The target is an anti-sigma factor antagonist from Desulfobacterales, or possibly one domain of it. Its binding site is largely helical and mixes nonpolar side chains with positively charged ones.

Target sequence: MELSKKDVDGTVVVSVRGKLDTVAASEFEKYIVEQVDKSENSLIVNMSELIYIASAGLRAVLAATKKLREKQKDILLVGLQKTVKDVFKIAGFLSFCKVFDTEESALEQI

Starting binder, an 81-residue minibinder: SESRAERLRRYFERLRRYLRRHGQDGDAVARFLERLLEAGEFEKIYDYQGIQSEAAVAANPTDEAVELLREAERLYREAFQ

Modelled complex:
């Protein structure tokens, strides 16, 4: 699993690549929660190169969401591949996660 | 007395109805949980029930969503007491 981030006009865009398995989930959670704690804006997570997510990765997304909702902000997901999107659907996440095809479209909603 | 499987299936149906009322594919979720039950994957069932109920509360913290969470927690405690 590879993580990176960039700042676009005060909004953090986190990119995650590869497999977000149980072992990787704690590092991912720490990474995105740190960005939520430091930012006044919604968080964008680009998942276009993510091919697998374990339930622990879903818990990481949920943890970040709870902190964002305390600030009346949202988590915005970009580029979900079909298999990963199906996992989000089965977990019941699609009602509170805003999903976008591109980073540009997600940035337009902030 | 009611078996563990019967209690879990009652929860699956409650979750299915909840998700359908909120525009989600509750049937797919319930089918997924039923497949886990038929496979005896109880730890996975409890894990996903926790995630699904927490997601429901995160989306909209209504009394109904909170009760889904409380029931998922009760089922977990009964299994691992």
């Amino acid at each position: 699993m590879e993580l990176s981030k960039k700042d676009v006009d005060g909004t953090v865009v986190v990119s995650v690549r590869g497999k977000l398995d149980t072992v990787a989930a704690s590092e991912f959670e720490k990474y995105i929660v740190e960005q939520v704690d430091k930012s006044e804006n919604s968080l964008i997570v680009n998942m276009s190169e993510l091919i697998y997510i374990a339930s622990a990765g879903l818990r990481a997304v949920l943890a970040a969401t709870k902190k964002l909702r305390e600030k009346q902000k949202d988590i915005l997901l970009v580029g979900l591949q079909k298999t990963v999107k199906d996992v989000f659907k089965i977990a019941g996440f699609l009602s509170f996660c805003k999903v976008f095809d591109t980073e540009e479209s997600a940035l337009e909603q902030i | 007395s009611e078996s563990r499987a019967e209690r879990l299936r009652r929860y699956f149906e409650r979750l299915r109805r909840y998700l359908r009322r909120h525009g989600q594919d509750g049937d797919a979720v319930a089918r997924f949980l039923e497949r886990l039950l038929e496979a005896g994957e109880f730890e996975k069932i409890y894990d996903y029930q926790g995630i699904q109920s927490e997601a429901a509360v995160a989306a909209n913290p209504t009394d109904e969503a909170v009760e889904l969470l409380r029931e998922a927690e009760r089922l977990y405690r009964e299994a691992f007491q």

All structures and binding effects here are computed rather than measured, and may be mistaken. Each variant makes swaps in the current lead, initially the starting binder, and is compared with it.

## Variant 1: Tyr48→Phe

Should Tyr48→Phe be made, recognition of the target is predicted to deteriorate sharply. Tyr48, on binder helix 3, rests against target Ser55, whereas Phe only grazes target Ala91. Binder loop residues Gln24 and Asp25 also lose contacts. The hydroxyl may help seat the ring.

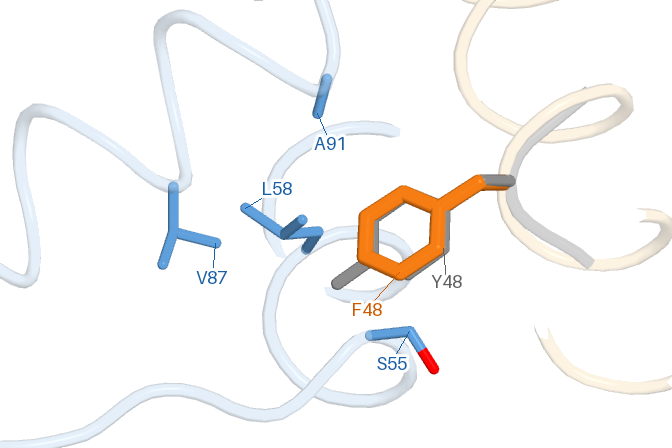
Tyr48→Phe near target Ser55, Leu58, Val87 and Ala91, with the old side chain gray, the new one orange and target residues blue. Dashes in these pictures mark polar contacts in a single prediction; the text goes by what most predictions agree on, which may be fewer bonds.

## Variant 2: Gln24→Arg

If Gln24→Arg is introduced, modelled binding weakens greatly. Gln24 lies against target Gly92 and hydrogen-bonds to Ser95. The longer Arg merely skims this region, and binder Asp25 leaves target Lys89, so nothing appears to replace the lost contacts.

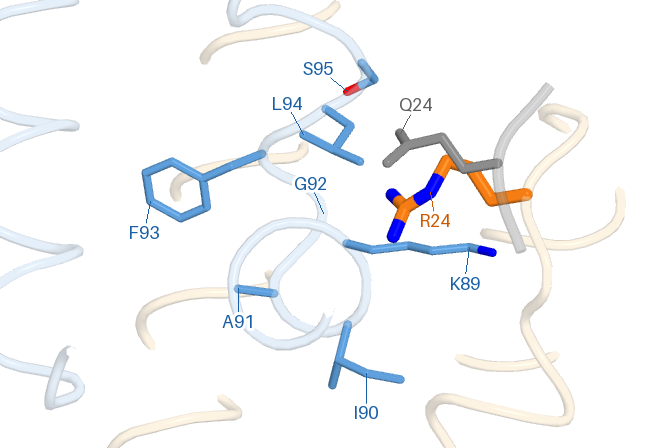
Gln24→Arg beside target Lys89 through Ser95.

## Variant 3: Tyr48→Phe and Ala58→Ile

The predicted affinity class for Tyr48→Phe with Ala58→Ile is severely compromised. In the lead, Tyr48 meets target Ser55, and the backbone of Ala58, also on helix 3, hydrogen-bonds to target Arg69. The variant cannot be placed reliably, so its contacts offer no explanation.

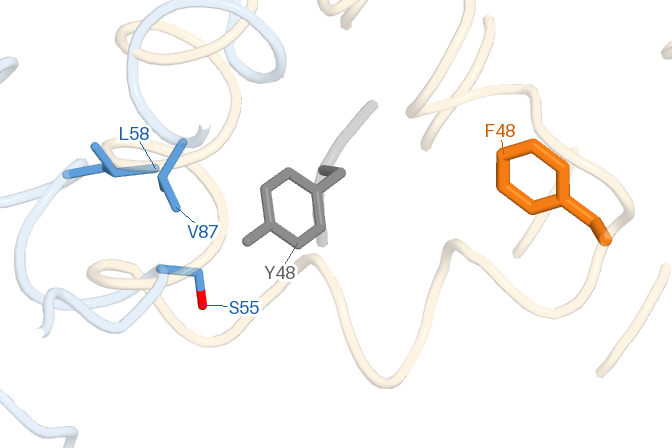
Tyr48→Phe, laid onto the earlier design's pose, near target Ser55, Leu58 and Val87.

## Variant 4: Gln52→Phe

For Gln52→Phe, predicted affinity is flagged as far lower. Gln52, on helix 3, touches target Ala91 and hydrogen-bonds to the Ile90 backbone. Phe contacts both but cannot form that bond, and binder Gln24 loses target Gly92 and Ser95. The ring may be too bulky here.

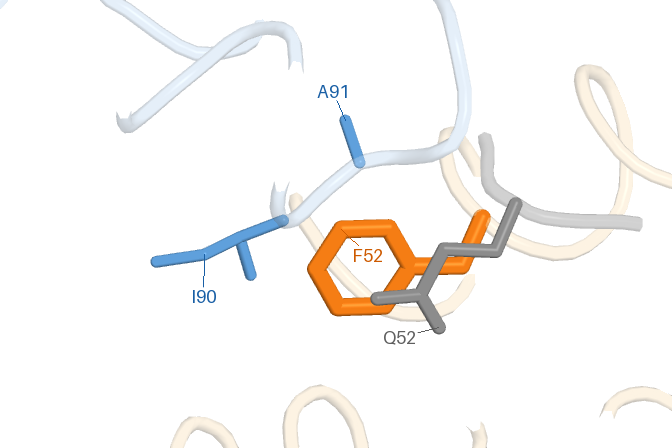
Gln52→Phe beside target Ile90 and Ala91.

## Variant 5: Gln24→Arg and Ala58→Ile

Should Gln24→Arg and Ala58→Ile be made together, recognition is expected to improve. Arg24 trades target Gly92 and Ser95 for a hydrogen bond to the Lys89 backbone. Ile58 keeps the backbone bond to target Arg69 and reaches Thr65 and Phe96. Binder Tyr48 and Ile51 gain nonpolar contacts, though Asp25 and Ala59 lose contacts.

Since Arg24 alone fares poorly, the larger hydrophobic side chain at 58 probably helps, by itself or in combination. Both swaps enter the current lead.

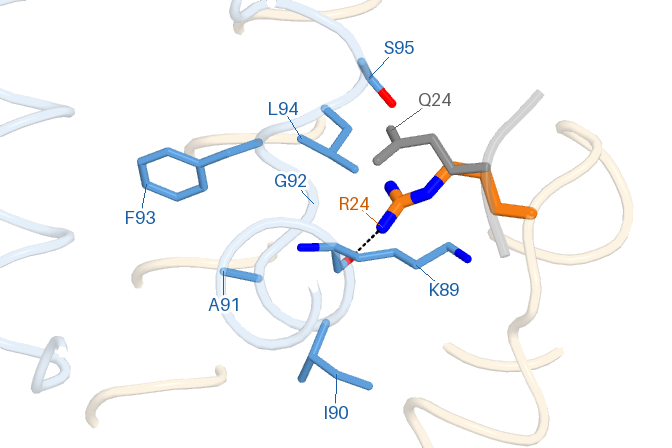
Gln24→Arg beside target Lys89 through Ser95.

## Variant 6: Tyr48→Phe

If Tyr48→Phe is introduced into this new lead, predicted binding weakens greatly. The ring moves from target Ser55 and Leu58 to Ile90 and Ala91, where binder Gln52 loses its hold. Again, the hydroxyl seems to keep the ring in place.

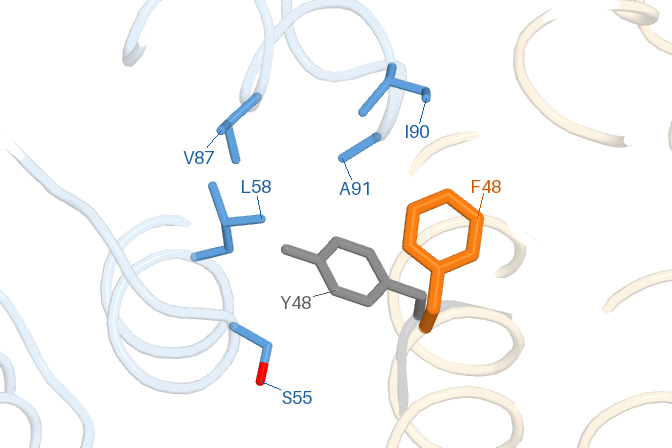
Tyr48→Phe among target Ser55, Leu58, Val87, Ile90 and Ala91.

## Variant 7: Gln49→Ile

With Gln49→Ile, computed affinity is badly compromised. Neither side chain at this helix 3 position contacts the target steadily. Yet neighboring Tyr48 loses target Ser55 and Leu58, and Gln52 shifts its hydrogen bond from target Ile90 to Gly92, suggesting an indirect effect.

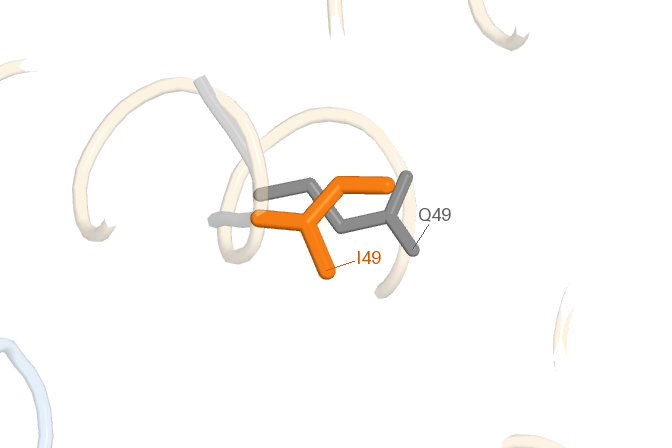
Gln49→Ile, with no target residue close enough to be drawn.

## Variant 8: Glu54→Asn and Ile58→Phe

Glu54→Asn with Ile58→Phe sends predicted affinity steeply down. Glu54, on helix 3, forms salt bridges with target Arg59 and Lys66 and leans on Leu62. The shorter, neutral Asn gives up those bridges. Phe58 spreads across target Leu62, Thr65, Lys66, Arg69 and Phe96 but lacks the backbone bond to Arg69. Either swap could be responsible.

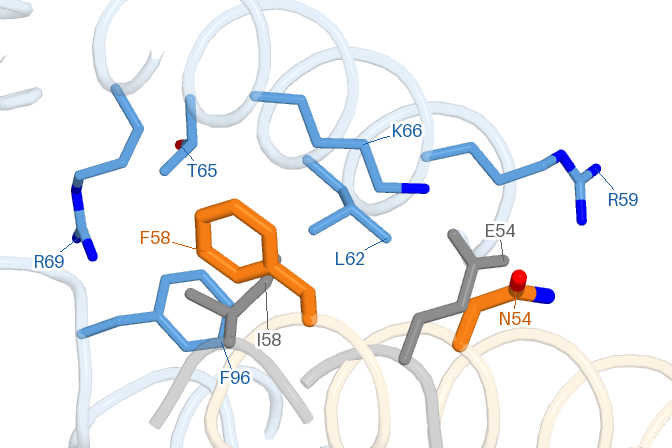
Glu54→Asn and Ile58→Phe near target Arg59, Leu62, Lys66, Arg69 and Phe96.

## Variant 9: Ile58→Phe and Ala59→Ser

Should Ile58→Phe and Ala59→Ser be made, modelled recognition deteriorates markedly. Phe58 again covers more surface without the bond to target Arg69. Binder Ala59 sits against target Ser95, which its replacement hardly reaches. The salt bridge from binder Asp47 to target Arg59 also disappears. The ring may displace the helix, though it is never tested alone.

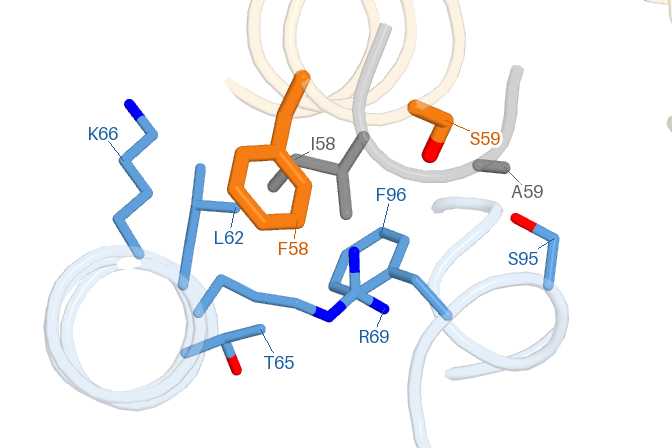
Ile58→Phe and Ala59→Ser near target Leu62, Thr65, Arg69, Ser95 and Phe96.

## Variant 10: Phe32→Ile and Glu54→Ala

If Phe32→Ile and Glu54→Ala are introduced, binding is expected to be much weaker. Phe32, on helix 2, covers target Ile90, while Glu54 pairs with target Arg59 and Lys66. No dependable binding arrangement emerges. Losing the ring, the charge or both could explain this.

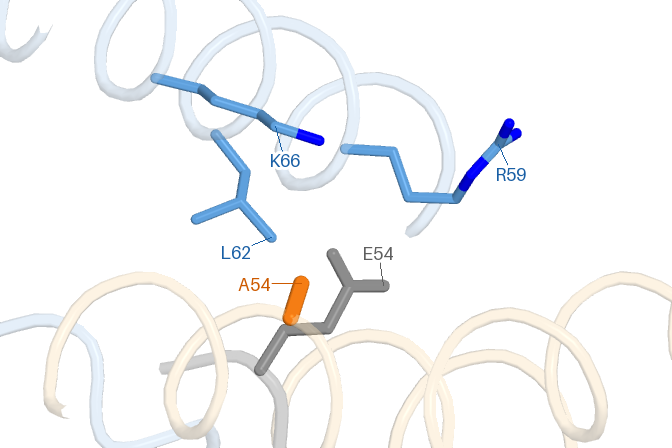
Glu54→Ala near target Arg59, Leu62 and Lys66.

## Variant 11: Ala55→Gly

The predicted affinity for Ala55→Gly is heavily compromised. Ala55, on helix 3, nestles against target Gly92, Phe93 and Phe96, while the variant's placement is uncertain. Gly removes the methyl group from this hydrophobic patch and may also loosen the helix.

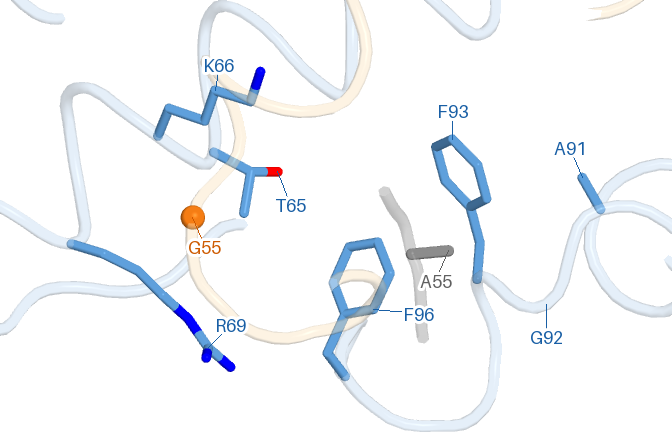
Ala55→Gly, laid onto the earlier design's pose, near target Gly92, Phe93 and Phe96.

## Variant 12: Gln52→Ile

For Gln52→Ile, predicted affinity goes up. Ile keeps the contact with target Ala91 but surrenders the hydrogen bond to the Ile90 backbone, which binder Arg24 now takes up. Binder Tyr48 loses target Leu58, and Ile51 loses target Leu62. A compact nonpolar side chain plausibly suits Ala91 while leaving the backbone free for Arg24. The swap joins the current lead.

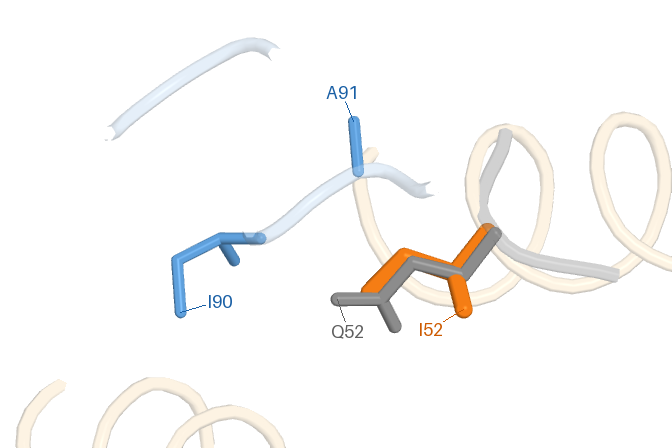
Gln52→Ile beside target Ile90 and Ala91.

## Variant 13: Ile52→Leu and Ala55→Val

Should Ile52→Leu and Ala55→Val be made, predicted recognition deteriorates sharply. Leu still meets target Ala91, Val still meets Gly92, Phe93 and Phe96, and binder Tyr48 regains target Leu58. The contacts do not explain the decline, though either new shape might fit less well.

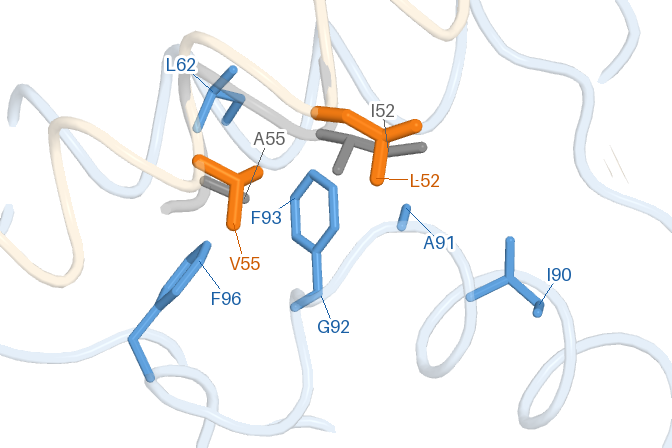
Ile52→Leu and Ala55→Val near target Ile90, Ala91, Gly92, Phe93 and Phe96.

## Variant 14: Val29→Glu

If Val29→Glu is introduced, computed binding weakens substantially. Val29, on helix 2, presses against target Ile90, which Glu only brushes. Binder Arg24 loses its bonds to the target backbone, and Glu54 its salt bridge to target Arg59. A charge seems ill suited to this nonpolar spot.

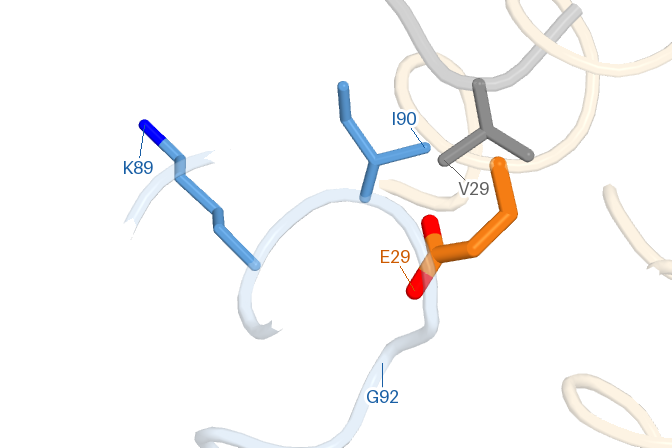
Val29→Glu near target Lys89, Ile90 and Gly92.

## Variant 15: Ile52→Asn

With Ile52→Asn, expected affinity is seriously compromised. Asn keeps the contact with target Ala91 and hydrogen-bonds to the Ile90 backbone, as Gln did. Binder Arg24 meanwhile loses both target Lys89 and Ile90, so the amide may compete with it.

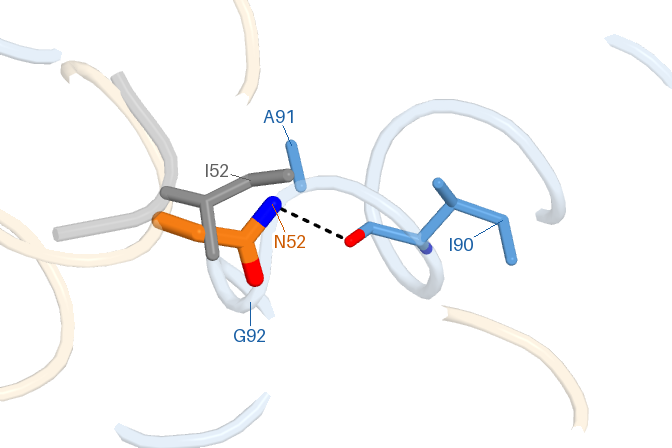
Ile52→Asn near target Ile90, Ala91 and Gly92.

## Variant 16: Tyr48→Asn and Ala55→Arg

Tyr48→Asn with Ala55→Arg drives predicted affinity far down. Asn removes the ring that meets target Ser55, and Arg puts a long, charged chain where a methyl faces target Phe93 and Phe96. The complex cannot be modelled with confidence, and either swap might be the cause.

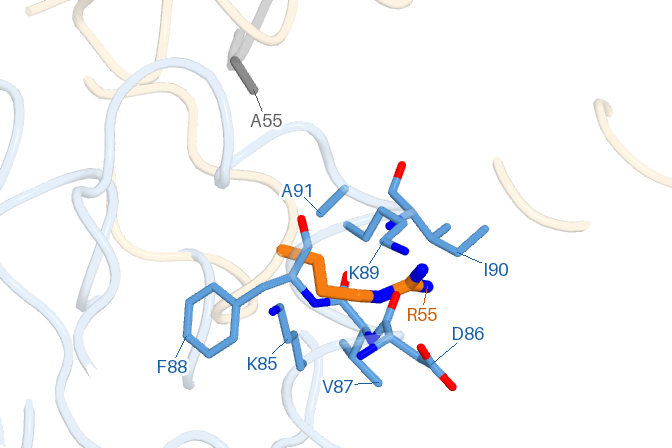
Ala55→Arg, laid onto the earlier design's pose, near target Lys85 through Ala91.

## What the predictions favor

The best design is variant 12, carrying Gln24→Arg, Gln52→Ile and Ala58→Ile. It is predicted to bind far better than the starting binder, and its interface is modelled with confidence.

Final sequence: SESRAERLRRYFERLRRYLRRHGRDGDAVARFLERLLEAGEFEKIYDYQGIISEAAVIANPTDEAVELLREAERLYREAFQ

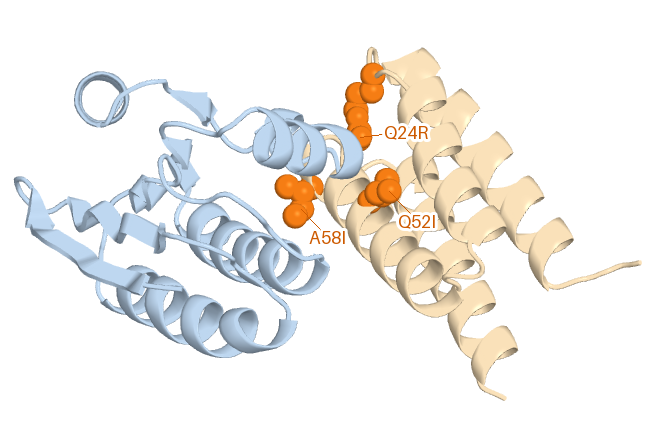
The final complex, with the target pale blue, the binder pale orange and side chains that differ from the start as orange spheres.

The predictions favor an interface carried by binder helix 3, with closely fitted nonpolar side chains: Ile51 against target Leu58 and Phe93, Ile52 on Ala91, a small Ala55 against Phe93 and Phe96, and Ile58 reaching Phe96. Acidic Asp47 and Glu54 complement target Arg59, with Glu54 also engaging Lys66, while Tyr48 meets target Ser55. From helix 2, hydrophobic Val29 and Phe32 cover target Ile90. Binder Arg24 bonds to the backbone of target Lys89 and Ile90, but is favored only in designs that also carry Ile58.

On the binder, the predictions argue against Phe at 48, Glu at 29, Gly at 55, Phe or Asn at 52, and Ile at 49, even though that position makes no steady contact. Removing the charge at 54 or enlarging Ala55 or Ile58 also looks risky, although those changes appear only in paired swaps.